# Mutations in a minibinder against a GreA/GreB domain protein

The target is the transcription elongation factor GreA/GreB C-terminal domain-containing protein from Chitinophagaceae.

Target sequence: MKSIKNNAAIMLATNDYDLILANIRQATGPITFNQKDAAELEAELKKAKVVPIENLPGDVVRLDSKVTVRDDESTKMLDLTVVIPSKADLKKKMISVLSPIGTALLGYRKGQQISWRVPSGNKMFTIMEVSNPSA

Starting binder sequence: SEERRRIVEFLREMVRRGYPADAYIIIQFTVSDPRLLSEALRVLEELVRGGRGNPEAARQVLEEARREREELARAQ

The two are predicted to dock like this:
Amino acid sequence: MKSIKNNAAIMLATNDYDLILANIRQATGPITFNQKDAAELEAELKKAKVVPIENLPGDVVRLDSKVTVRDDESTKMLDLTVVIPSKADLKKKMISVLSPIGTALLGYRKGQQISWRVPSGNKMFTIMEVSNPSA
Amino acid sequence: SEERRRIVEFLREMVRRGYPADAYIIIQFTVSDPRLLSEALRVLEELVRGGRGNPEAARQVLEEARREREELARAQ
Repeated sequence: MKSIKNNAAIMLATNDYDLILANIRQATGPITFNQKDAAELEAELKKAKVVPIENLPGDVVRLDSKVTVRDDESTKMLDLTVVIPSKADLKKKMISVLSPIGTALLGYRKGQQISWRVPSGNKMFTIMEVSNPSA
Repeated sequence: SEERRRIVEFLREMVRRGYPADAYIIIQFTVSDPRLLSEALRVLEELVRGGRGNPEAARQVLEEARREREELARAQ
């Protein structure tokens, strides 16, 4: 789902990689996760640079990151938390990493632009802040 | 309009697939179009009332969309 960096690898912490991959495989059974979405995310994971958490820059979007995004067109701001599916809770703005927007955010850093594909065309978002949980 | 129909279709699809966050984000970026927001709310109400597909996801999005409309009304 990321149109900006098809050739660039994202960075992931080892534990996040393992959890996301496990959730993808669990979701591709008889449940709701689309097989095309799962295949695309798994392909991105295979290209990822997987590192120990201590080697991951502090402003990289990862599991449990609190992220402020700006819609570049309207300048409207949204605060989201990226989580595994079992923690998803829209009232708390906790979004599944397996969702289209969660997938688009994963592995990007503060200041980077991402593209979210919607029927009206691409929506360009800028990551304004990333707050990661302390180790 | 064709653009509005595409956005409503995307909303239905995101709700059906169990992605209420994406559905809500679409609504957030269309709130400046009152006709589209009203149509989106009507669609969500139908999805909840009908009980088919993913009514819990629809309810979650509907609650947040109603809160957003109330916040906008108070700001005026």

All structures and binding effects described here are computed predictions, not measurements.

## Trial 1: R67K

Binder R67, in helix 4, has no stable contact with the target. With lysine in its place, predicted binding is essentially unchanged, and the starting design remains the running best. K67 keeps the positive charge and likewise finds no steady partner.

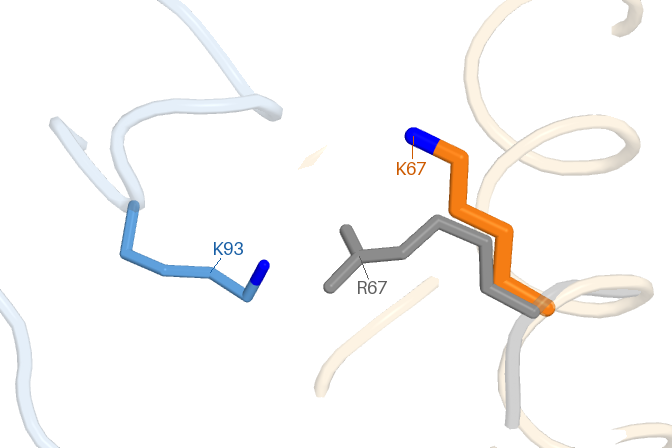
R67K near target K93, with the old side chain in gray, the new one in orange and the target residue in blue. The close-ups each come from a single predicted structure, whose polar contacts are dashed; the discussion ignores those that don't recur across predictions.

## Trial 2: M14V and F29I

Binder M14, in helix 1, grazes target P100, while F29, in helix 2, lies against target D71, K76, L78, K123 and F125. The double mutant is predicted to bind about as well as the running best and is not kept. V14 still only brushes P100, and I29 meets target W116 and F125, so a smaller hydrophobic side chain appears to find adequate packing.

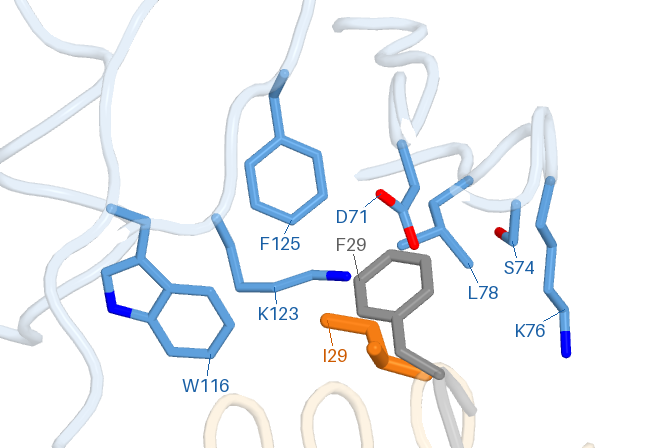
F29I among target D71, K76, L78, W116, K123 and F125.

## Trial 3: Y24F

Binder Y24, in helix 2, rests against target L90 and K93. Without its hydroxyl group, the design is predicted to bind more tightly and becomes the running best.

F24 stays on L90 but leaves K93. The binder shifts, bringing its E9 against target P119 and its E3 into a salt bridge with target K123, though also near the like-charged target E73. A less polar ring may suit the leucine in this pose, but the gain could equally come from the repositioning.

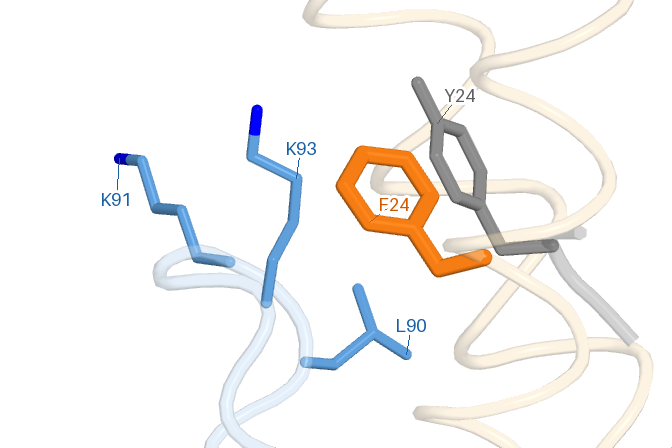
Y24F beside target L90, K91 and K93.

## Trial 4: F29W

Binder F29 now touches target D71, K76, L78 and F125. Enlarging it to tryptophan is computed to be neutral, so phenylalanine stays. W29 reaches the same residues, suggesting that the site accommodates a larger ring without rewarding it.

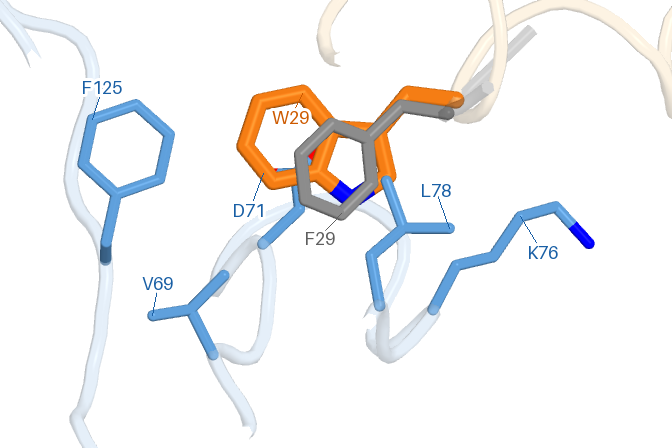
F29W with target V69, D71, K76, L78 and F125.

## Trial 5: M14E and A21R

Binder M14 lies against target P100, and A21, in helix 2, against target L90 and I95. Replacing both with charged residues improves predicted binding, and both mutations join Y24F in the running best.

In a shifted pose, E14 forms a salt bridge with target R117, and R21 extends along the target loop at A88, D89 and L90. Binder R6, I7 and F10 settle against target P119. Charge pairing and the reach of arginine plausibly both help, but this trial cannot separate them.

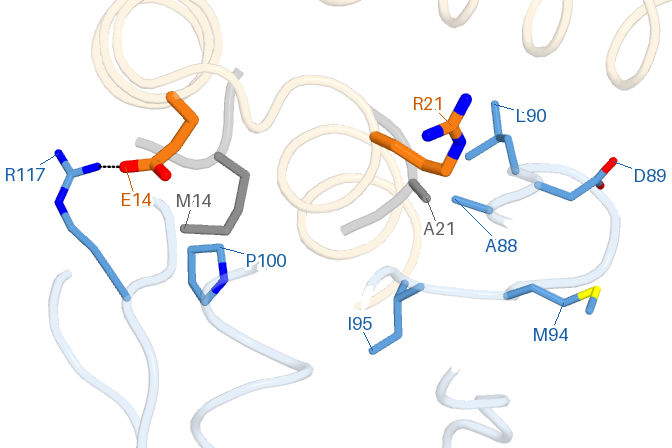
A21R and M14E with target A88, D89, L90, I95, P100 and R117.

## Trial 6: E2R

Binder E2, at the start of helix 1, has no lasting target contact. Reversing its charge leaves predicted binding about the same, and the mutation is dropped. R2 also stays off the interface, which probably explains the indifference.

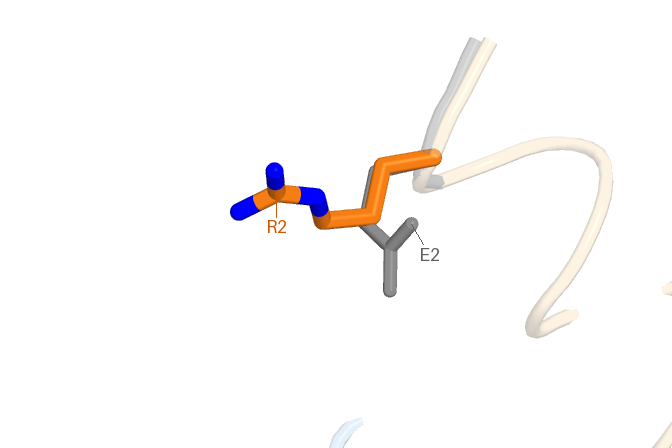
E2R, with no target residue close enough to draw.

## Trial 7: N54I

N54 sits in a binder loop without a steady target partner. By the model, the isoleucine variant is about as likely to bind, and the running best stands. Elsewhere, binder T30 meets target V118, but I54 itself gains no stable hydrophobic contact.

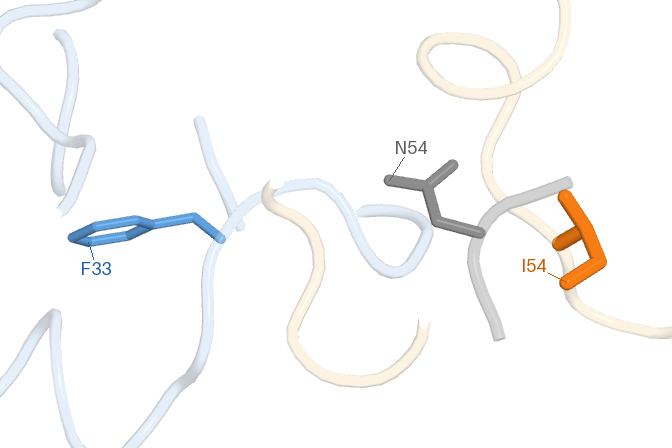
N54I with target F33.

## Trial 8: E71D

Binder E71, in helix 4, forms a salt bridge with target K91. Shortening it to aspartate makes little difference to predicted binding and is not retained. D71 preserves the bridge, so either acid seems long enough.

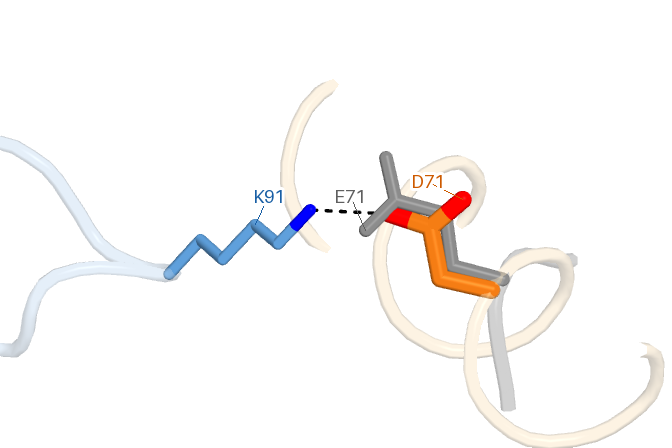
E71D beside target K91.

## Trial 9: F29N

Binder F29 contacts target D71, K76, M77, L78 and F125, with a backbone hydrogen bond to K76. The asparagine variant is predicted to bind about equally well and is not adopted. N29 retains only the contact with L78, and binder E68 loses a salt bridge with target K93. The contacts do not explain why these losses cost so little.

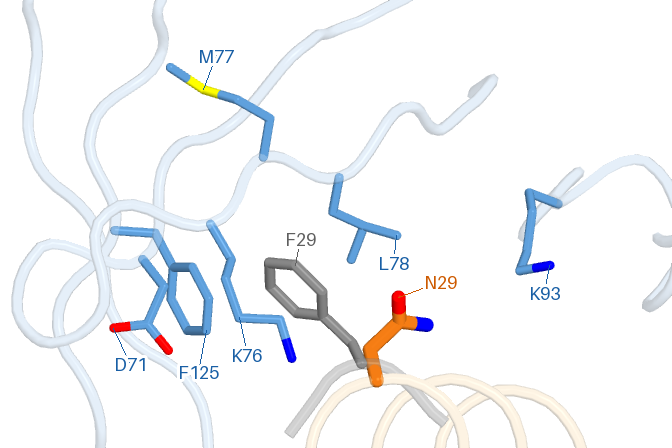
F29N among target D71, K76, M77, L78, K93 and F125.

## Trial 10: F10Y and R21S

Binder F10, in helix 1, lies along target R117, V118 and P119, while binder R21 covers target A88, D89 and L90. Together the mutations are computed to be unfavorable, and neither is kept.

Y10 hydrogen-bonds to the R117 backbone and still touches V118 and P119. S21 contacts target I95 instead of the loop, the binder moves, and its I25 leaves target L90 and K93. Losing the long arginine is a plausible cause, although either mutation could be responsible on this evidence.

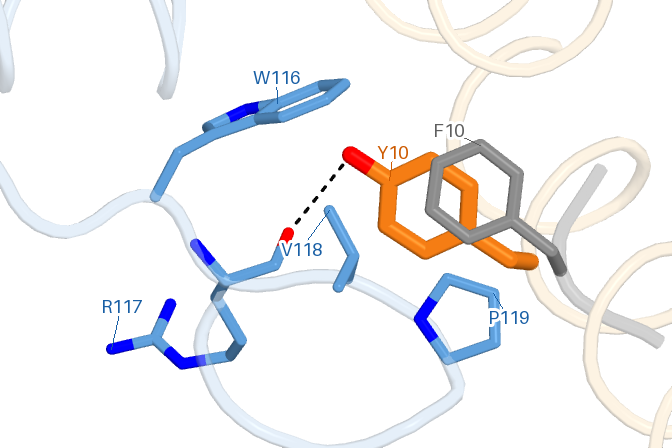
F10Y beside target W116, R117, V118 and P119.

## Trial 11: R21E

Binder R21, lying along target A88, D89 and L90, is changed alone to glutamate. This design is predicted to bind more weakly, so arginine stays.

E21 touches target L90, I95 and S99 and hydrogen-bonds to the backbone of target S96. As the pose changes, binder D22 trades its hydrogen bond with target S99 for one with target W116. A shorter, negative side chain probably fits less well along a loop carrying the acidic D89.

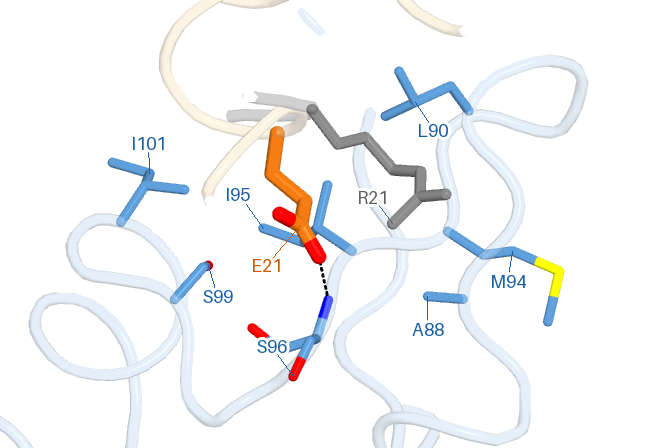
R21E with target A88, L90, I95, S96 and S99.

## Trial 12: F10Y

Binder F10, against target R117, V118 and P119, now becomes tyrosine with R21 left intact. Predicted binding is unchanged, and the running best keeps phenylalanine. Y10 preserves the packing and adds a hydrogen bond to the R117 backbone, without evident benefit. This points to R21S as the likely source of the loss in trial 10.

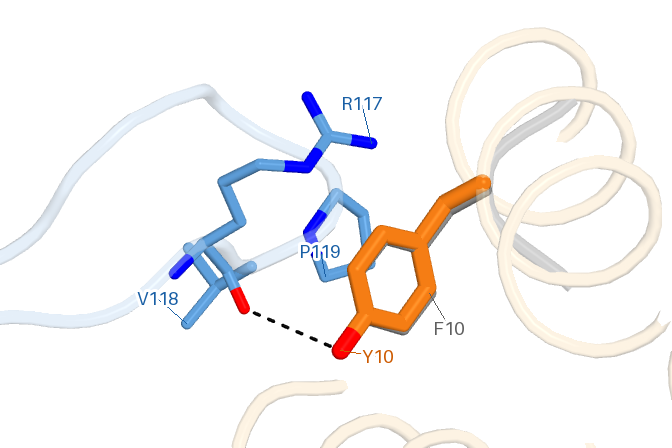
F10Y against target R117, V118 and P119.

## Trial 13: A57E

Binder A57, in helix 4, makes no persistent contact with the target. With glutamate here, the design is predicted to bind far more tightly and becomes the running best.

E57 has no steady target partner either. Elsewhere, binder R21 gains a hydrogen bond to the target A88 backbone, and binder I25 reaches target L78 and L80, while binder E64 loses a hydrogen bond to the target L90 backbone. An indirect effect on the seating of helix 2 is possible, but the contacts do not account for so large a gain.

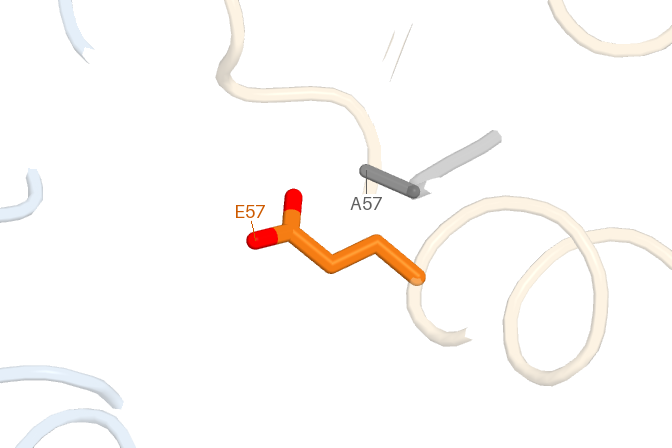
A57E, with no target residue near enough to show.

## Trial 14: F24Y and F29M

Binder F24 touches target L90, and binder F29 sits among target V69, D71, K76, M77, L78 and F125. The pair of mutations is computed to be neutral and is not carried forward.

Y24 stays on L90, while M29 keeps D71, L78, F125 and the backbone hydrogen bond to K76. Flexible methionine appears to substitute for the ring. The earlier advantage of F24 may depend on the surrounding design, although the paired change leaves this open.

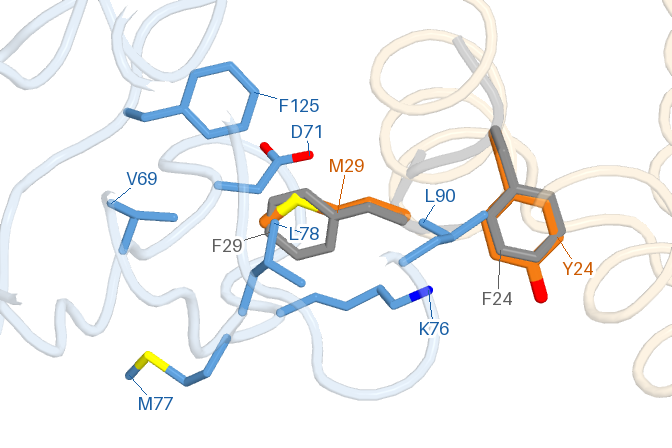
F29M and F24Y with target V69, D71, K76, M77, L78, L90 and F125.

## Trial 15: R6K and F29A

Binder R6, in helix 1, only skims target P119 and S120, whereas binder F29 fills the patch around target L78 and F125. Predicted binding is reduced, and both mutations are discarded.

K6 rests on P119, and A29 reaches only L78, without the backbone hydrogen bond to target K76. Binder I25 also loses target L80 and I101. Alanine may be too small for this site, a likelier cause than the conservative R6K, but neither mutation is tested alone.

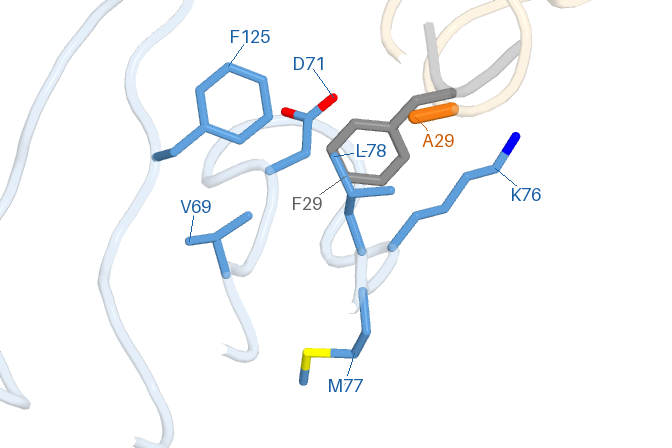
F29A among target V69, D71, K76, M77, L78 and F125.

## Trial 16: F29L

Leucine replaces binder F29 in its site against target V69, D71, K76, M77, L78 and F125. The variant is predicted to bind about as tightly, leaving the running best in place. L29 holds K76, L78 and F125, including the backbone hydrogen bond, which supports the view that an aromatic ring is dispensable here.

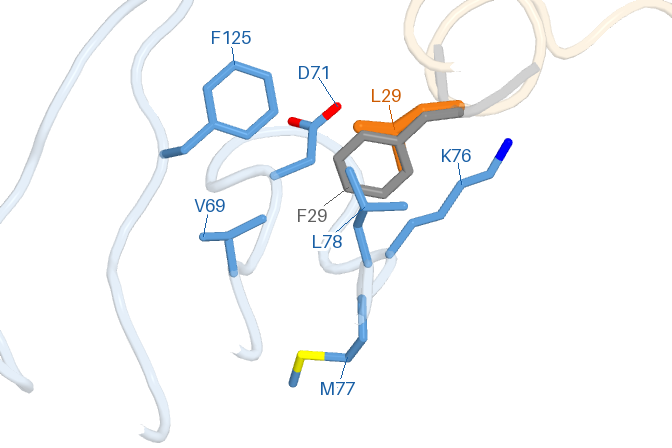
F29L with target V69, D71, K76, M77, L78 and F125.

## Trial 17: Y19I

Binder Y19, in the loop between helices 1 and 2, lies against target F33, S99 and P100 and hydrogen-bonds to target D37. The isoleucine variant is predicted to bind far worse and is rejected.

I19 has no stable target contact. The binder shifts, its R21 loses the hydrogen bond to target A88, and its D22 and I25 leave target P100 and L78, respectively. Tyrosine probably anchors this loop through a broad ring and a polar tip, both of which isoleucine lacks.

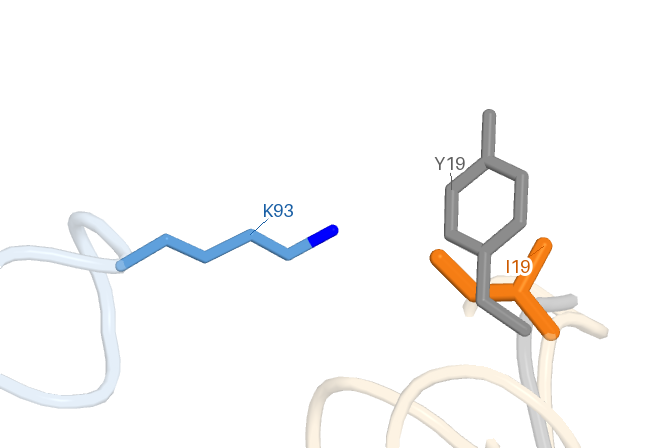
Y19I with target K93, the old binder overlaid on the new pose.

## Trial 18: R6E

Binder R6 makes only glancing contact with target P119 and S120. Reversing its charge leaves predicted binding essentially unchanged, and arginine is retained. E6 lies against the uncharged P119, suggesting that charge matters little at this edge.

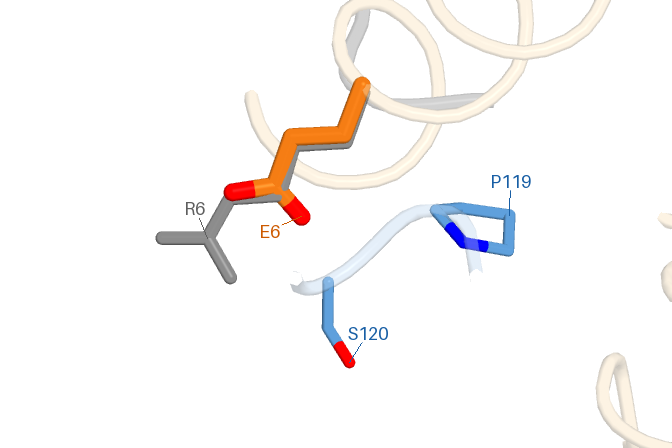
R6E beside target P119 and S120.

## Final design and target preferences

The overall best is the design from trial 13, carrying M14E, A21R, Y24F and A57E. It is predicted to bind far better than the starting design, and its interface is modelled with confidence.

Final binder sequence: SEERRRIVEFLREEVRRGYPRDAFIIIQFTVSDPRLLSEALRVLEELVRGGRGNPEEARQVLEEARREREELARAQ

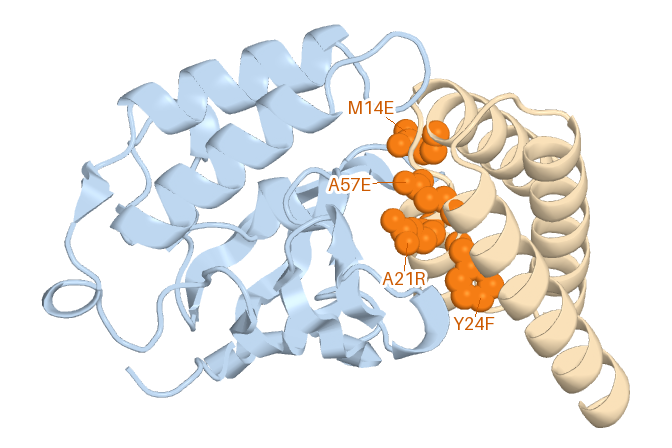
The final complex, with the target in pale blue, the binder in pale orange and side chains that differ from the start as orange spheres.

The predictions favor a largely hydrophobic face on binder helix 2, where F24, I25, I26 and F29 together cover target L78, L80, L90, I101, W116, V118 and F125. Binder position 29 is permissive: tryptophan, leucine and even asparagine are tolerated alone, as are isoleucine and methionine in paired changes. At binder position 10, either phenylalanine or tyrosine suits target R117 to P119.

Around this face, the predictions favor tyrosine at binder position 19, reaching target D37 and P100, and arginine at binder position 21, along target A88 and L90. Binder E14, R17 and D22 make polar links to target R117, D37 and S99, respectively, although their separate contributions are untested. Glutamate at binder position 57 is strongly favored despite lacking a direct contact. By the model, the changes to avoid in the binder are isoleucine at 19, glutamate and probably serine at 21, and possibly alanine at 29.